Designing a nanobody against a hotdog fold thioesterase

The target, a hotdog fold thioesterase from Actinomycetes, possibly one domain of it: MPVAGNTQSLGRLHGGATAAFTEALGSWCALIHASTLDKVCAGVDLNITHHRGATDGLLTGTATPVHLGRTITSHEIVVTDEQGRRICTARITNQLIEPR

The starting binder, a nanobody: QVQLVESGGGLVQAGGSLRLSCAASGRTSDLSAMGWFRQAQGKEREFVATISLDIGVTYYTNSVKGRFTISRDDATNTVYLQMNSLKPEDTAIYYCAAGDRKKKSPGPKPRSYAYWGQGTQVTVSS

Co-folded model of the target and the binder:
Amino acid sequence: MPVAGNTQSLGRLHGGATAAFTEALGSWCALIHASTLDKVCAGVDLNITHHRGATDGLLTGTATPVHLGRTITSHEIVVTDEQGRRICTARITNQLIEPR
Amino acid sequence: QVQLVESGGGLVQAGGSLRLSCAASGRTSDLSAMGWFRQAQGKEREFVATISLDIGVTYYTNSVKGRFTISRDDATNTVYLQMNSLKPEDTAIYYCAAGDRKKKSPGPKPRSYAYWGQGTQVTVSS
């Protein structure tokens, strides 16, 4: 059964670089979709807008699929701090490719 | 190098709850994700849920969304599956699985996971 869907994915980061966290979260979500099609993925584009400086403490990334295709995926990611304030907003695009 | 031990299975009435645990030991720094699969009698092993050990991303098969929650204890290398609103079709052997950090990120396919537990039986009676 394919497990592609439009559900959100949550990730958490305790301290660290917001951009790397966003990229890891998006890649993880794209790979989950790609694996349902027996494919792997490669990052095509990452656009990030930083709204606030990240502080020490727990950051939460929420990834929402925008498009889950056979050859390309797109996700929107919002990173919030422990108070719920928006730290950054991102759009991540991945290409699905055959393994090897 | 990595051993996974499941616990928490058992018999429960429909509508009930169970919490499964999976404790990892050995070279646990090699693990990138842990998850749960299940196998009903006469059927192939199917994906249930997974969690990234690095960033905490969770993913669920559609039939368990809203009813099952995967979580982990950062300190003890233990992953939990809280199963609520259980149905007879949830009856299966539940297997813990873990992905090797040196491989691509785990997904909903068994071949994405390098390490497996022995399984714990969950039986949901009507």

The target's site spans helix residues A24, L25, W28, L31, I32, S35 and T36, loop residues D38, K39 and P99, and strand residue V40. Numbering is sequential along each chain, with no antibody scheme. All structures and outcomes here are predictions from modeled complexes, not measurements.

Each candidate mutates the parent sequence, the best binder so far. The first parent has no reliably modeled position on the target.

1. Problem: If I introduce I55K, does predicted binding go down? Solution: Yes, it drops. The mutation puts a positive charge in place of a hydrophobic CDR2 side chain. Neither version docks reliably, so contacts cannot explain the loss.

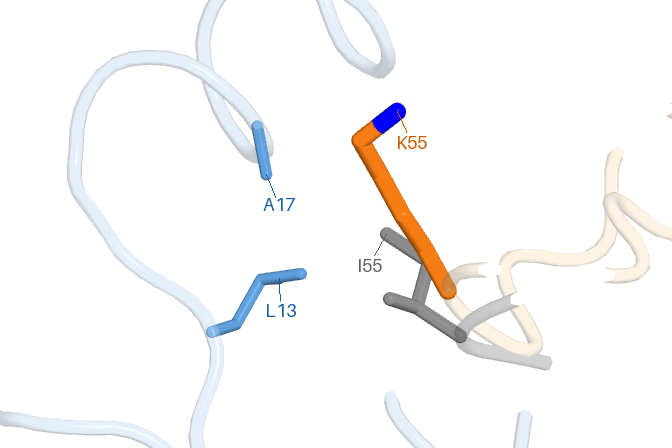
I55K near target L13 and A17, old binder laid onto the new pose, with the old side chain gray, the new one orange and target residues blue. The close-ups each come from a single predicted structure, whose polar contacts are dashed; the discussion ignores those that don't recur across predictions.

2. Problem: If the K109Y variant were built, would it be predicted to beat the parent sequence? Solution: Probably not; it would fall short. CDR3 trades a charge for an aromatic ring, and the binder still has no settled pose to interpret.

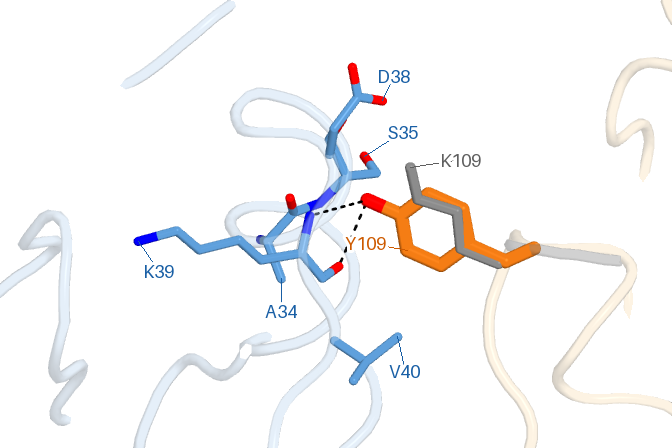
K109Y near target S35, D38 and K39, old binder laid onto the new pose.

3. Problem: Is I51P/R111K expected to enhance or reduce affinity? Solution: It is expected to reduce it. Proline constrains the CDR2 backbone, while lysine keeps the charge in CDR3. With docking still uncertain, neither mutation can be singled out.

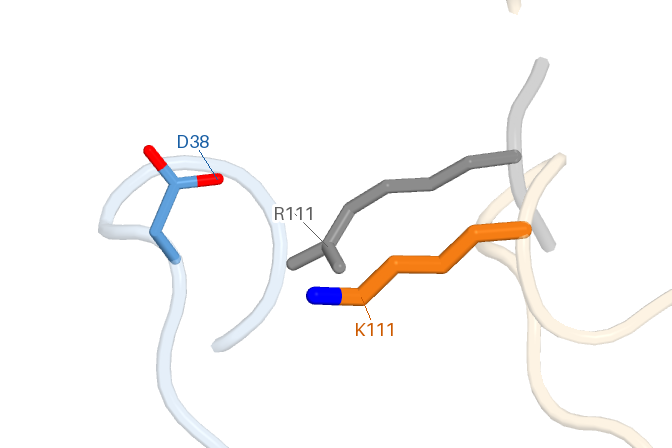
R111K near target D38.

4. Problem: Is it correct that T50E outperforms the parent sequence in predicted binding? Solution: No, it underperforms. A small polar residue in CDR2 becomes longer and acidic, but no dependable contacts show why that hurts. The starting sequence remains the parent.

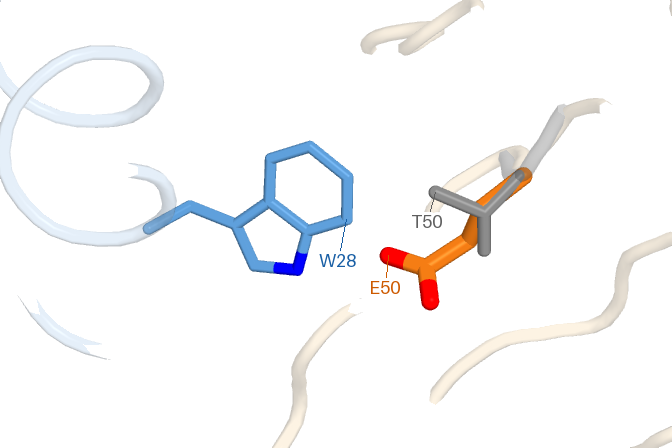
T50E near target W28, old binder laid onto the new pose.

5. Problem: Should I worry that V57A/S112F might harm binding? Solution: No, it is predicted to enhance it greatly. A well-defined pose appears, with A57 in CDR2 against target W28 and F112 in CDR3 against target S35. Alanine may leave room for the bulky tryptophan while phenylalanine adds contact surface, though their contributions are not separated. This candidate becomes the parent sequence.

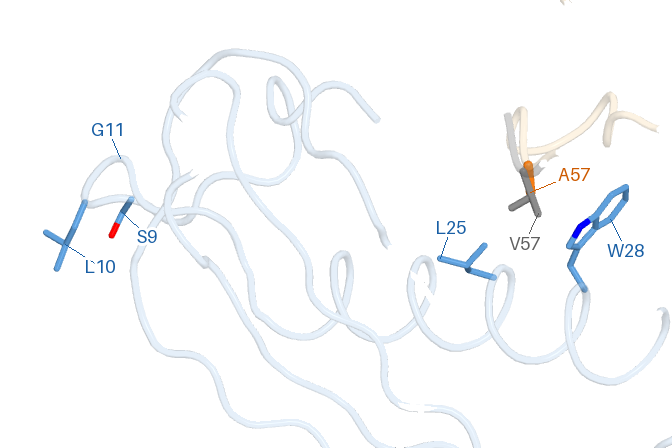
V57A with target L10, L25 and W28.

6. Problem: If I introduce S52I/P108I, does predicted binding go down? Solution: Yes, it drops. In the parent, S52 in CDR2 rests against target W28, and P108 in CDR3 grazes target I32, S35 and T36. The candidate has no reliable pose. Isoleucine may crowd the tryptophan, but either mutation could be responsible.

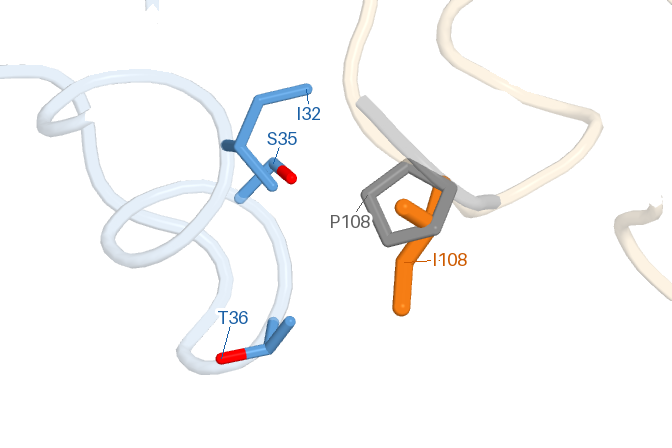
P108I near target I32, S35 and T36, variant laid onto the earlier pose.

7. Problem: Would an I51L/Y59R variant be predicted to beat the parent sequence? Solution: Probably not; it would fall far short. The parent's I51 brushes target W28 and its Y59, also in CDR2, lies against target I32. Docking now becomes uncertain. Charged arginine is plausibly a poor partner for isoleucine, although I51L may contribute.

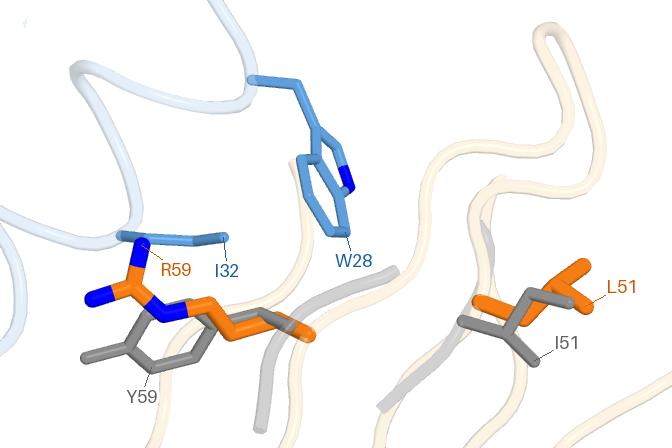
Y59R and I51L with target W28 and I32.

8. Problem: Is Y59F expected to enhance or reduce affinity? Solution: Neither; it is expected to stay about level. The ring still meets target I32, suggesting that the hydroxyl adds little. Binder R111 stops packing against target D38, with no evident net cost. The parent keeps its tyrosine.

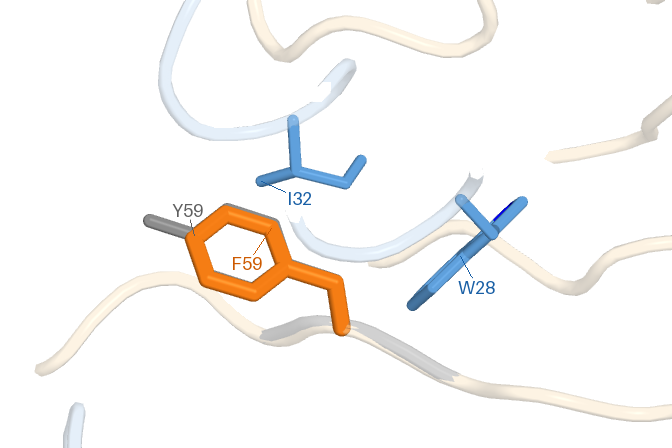
Y59F with target W28 and I32, old binder laid onto the new pose.

9. Problem: Is it correct that P106G outperforms the parent sequence in predicted binding? Solution: Yes, it does. Proline at this CDR3 position sits against target W28, whereas glycine only skims W28, L31 and I32. However, binder P108 now presses on target I32, and binder F112 gains target D38. A more flexible loop probably lets these residues settle closer. P106G joins the parent sequence.

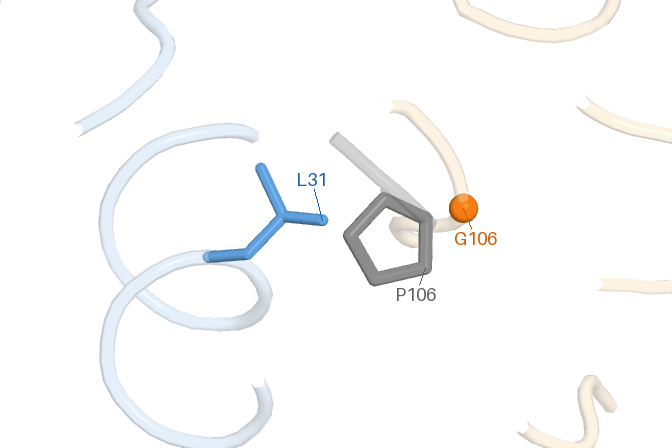
P106G near target L31, old binder laid onto the new pose.

10. Problem: Should I worry that I55P/Y59F might harm binding? Solution: Yes, it is predicted to worsen sharply. Position 55 still contacts target F21, A24 and L25, and position 59 still meets target I32, but binder K109 loses its hydrogen bond to the target's T36 backbone. Since Y59F is neutral on the previous parent, proline is the likelier cause, perhaps by straining CDR2. The contacts hardly explain so large a loss.

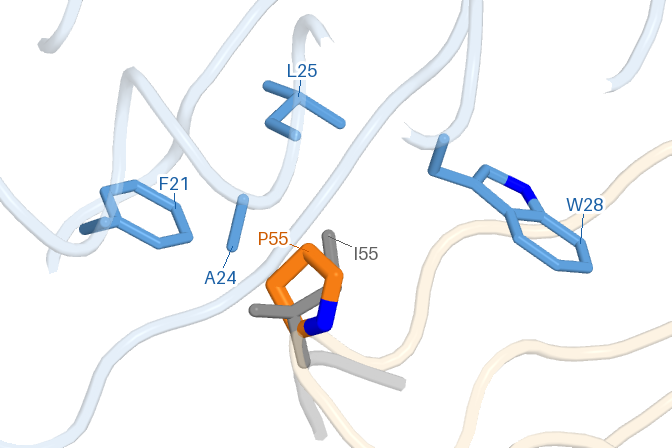
I55P with target F21, A24, L25 and W28.

11. Problem: If I introduce T50I/I55K, does predicted binding go down? Solution: Yes, it drops steeply. The parent's T50 sits against target W28 and its I55 covers target F21, A24 and L25, while the candidate lacks a trustworthy pose. Burying lysine on that hydrophobic patch is probably costly. I55K also fares worse alone in candidate 1, but T50I may share the blame.

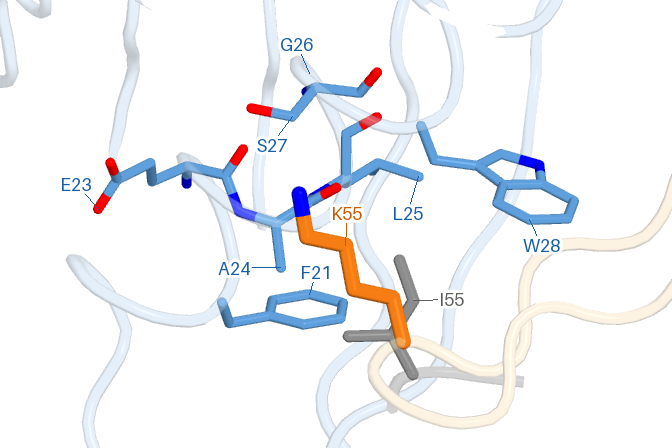
I55K near target F21, A24, L25 and W28, variant laid onto the earlier pose.

12. Problem: Would an S52Y/G106N variant be predicted to beat the parent sequence? Solution: Probably not; it would fall far short. Binder S52 and G106 are both small residues bordering target W28, and with both enlarged the pose is no longer reliable. Crowding would fit candidate 6 too, though neither candidate isolates position 52.

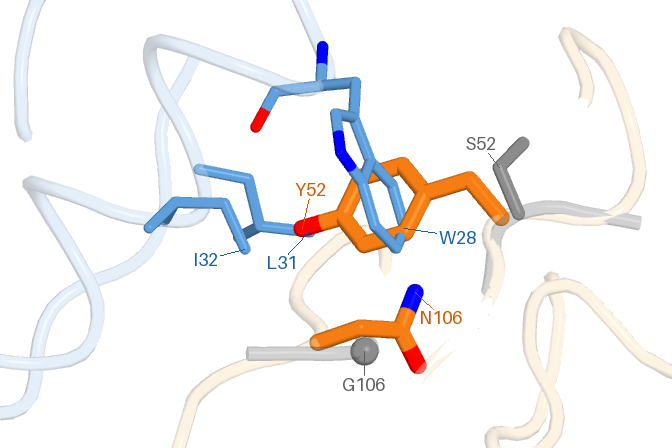
G106N and S52Y near target W28, L31 and I32, variant laid onto the earlier pose.

13. Problem: Is I51F/R111P expected to enhance or reduce affinity? Solution: It is expected to reduce it greatly. The parent's I51 only grazes target W28, but its R111 forms a salt bridge with target D38. The candidate has no dependable docking. Proline cannot make that bridge, and phenylalanine may also disturb the base of CDR2.

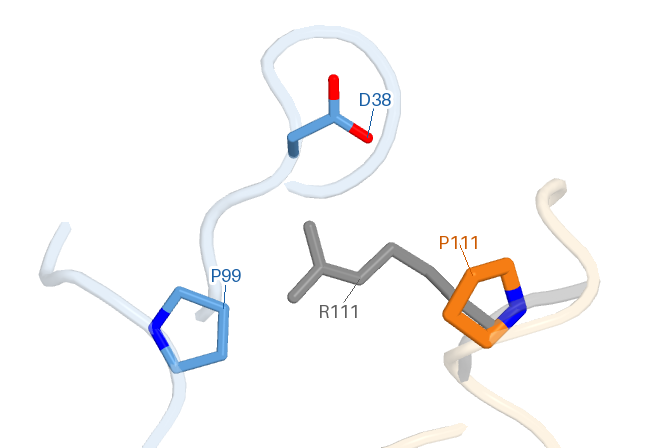
R111P near target D38 and P99, variant laid onto the earlier pose.

14. Problem: Is it correct that K103Q/G107R outperforms the parent sequence in predicted binding? Solution: No, it underperforms. In CDR3, position 103 gives up a light touch on target V40. Where G107 only skims target I32 and S35, R107 packs against L31 and S35 and hydrogen-bonds to S35 and the K39 backbone. But the binder shifts, breaking A33's contact with target W28, P108's with target I32, and K109's hydrogen bond to target T36. These losses apparently outweigh the gains.

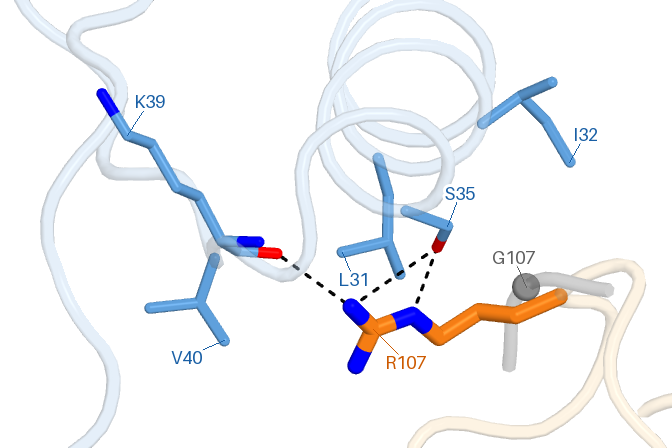
G107R with target L31, I32, S35 and K39.

15. Problem: Should I worry that G106L/F112N might harm binding? Solution: Yes, it is predicted to worsen. L106 lies more fully against target W28 and L31 than glycine does, but binder P108 loses target I32. The parent's F112 spans target S35, D38, V40 and P99, whereas N112 just brushes S35. Losing the ring's broad surface may be the main cost.

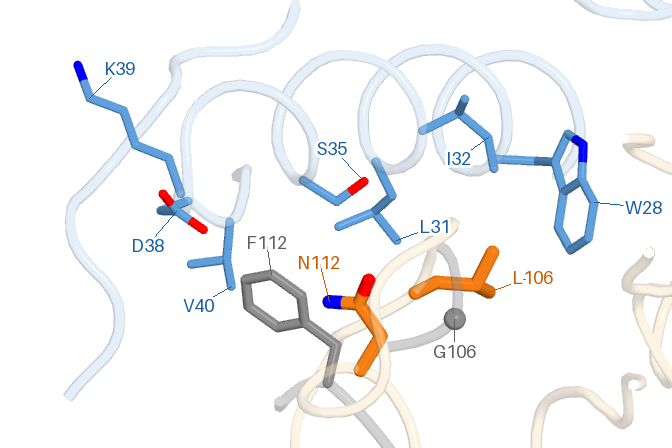
G106L and F112N with target W28, L31, S35, D38 and V40.

16. Problem: If I introduce G106Y/F112L, does predicted binding go down? Solution: Yes, it drops. Y106 contacts target W28 and L31, while L112 keeps only a faint touch on target S35, so hydrophobicity alone seems not to replace the ring. Binder I55 loses target F21, P108 loses target I32, and K109 loses its salt bridge to target D38. Bulk at 106 may displace the loop, but the two mutations' effects remain entangled.

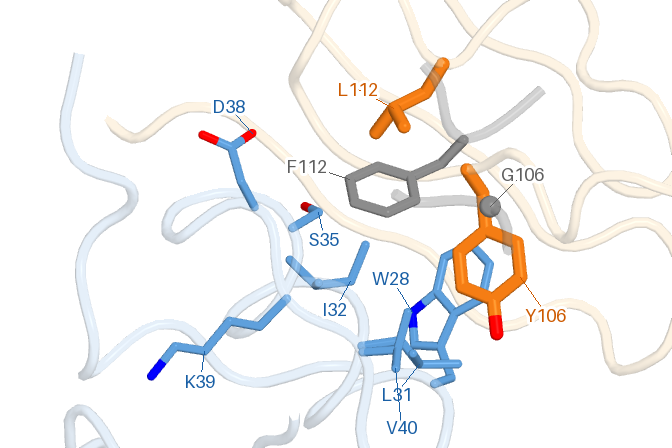
G106Y and F112L with target W28, L31, S35, D38 and V40.

17. Problem: Would an S105A/P108R variant be predicted to beat the parent sequence? Solution: Most likely, yes. Position 105 in CDR3 only grazes target L31 either way. R108 keeps proline's contact with target I32, adds T36, and hydrogen-bonds through its own backbone to target S35. Arginine's long side chain and free backbone NH could explain the gain, although S105A is not tested separately. Both mutations are kept.

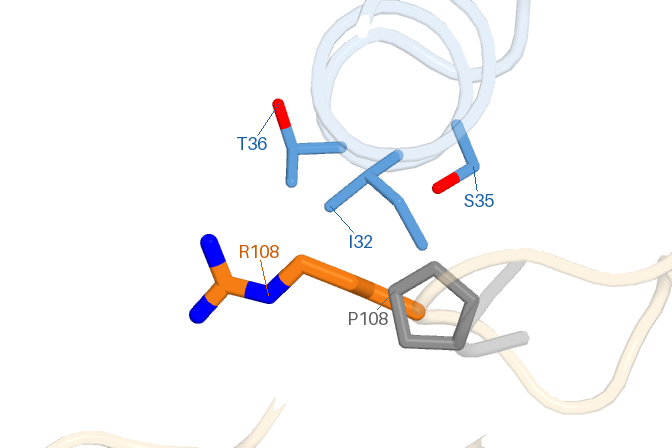
P108R with target I32, S35 and T36.

The best design overall carries V57A/S105A/P106G/P108R/S112F. It has a confidently modeled interface and is predicted to bind far better than the start.

Its sequence: QVQLVESGGGLVQAGGSLRLSCAASGRTSDLSAMGWFRQAQGKEREFVATISLDIGATYYTNSVKGRFTISRDDATNTVYLQMNSLKPEDTAIYYCAAGDRKKKAGGRKPRFYAYWGQGTQVTVSS

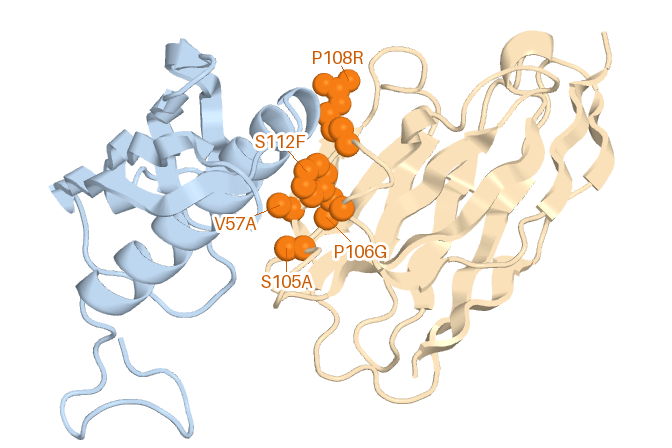
The whole final complex, target pale blue and binder pale orange, with side chains that differ from the start as orange spheres.

The predictions favor a binder that surrounds target W28 with small side chains, here A33, T50, S52 and A57. On the same helix, they favor hydrophobic I55 against target A24 and L25, and an aromatic ring at binder position 59 against target I32.

At the helix end and the loop beyond, they favor a flexible G106, with R108 lying along target I32 and T36 and hydrogen-bonding to S35. Binder K109 and R111 supply positive charges for target D38, K109 also bonds to the target's T36 backbone, and the F112 ring covers target S35 and D38.

The predictions argue against bulk at binder positions 52, 106 and 107, lysine or proline at 55, arginine at 59, proline at 111, and a smaller side chain at 112. Most of these warnings come from paired mutations, so they remain inferences. New contacts appear to help when the existing ones largely stay in place.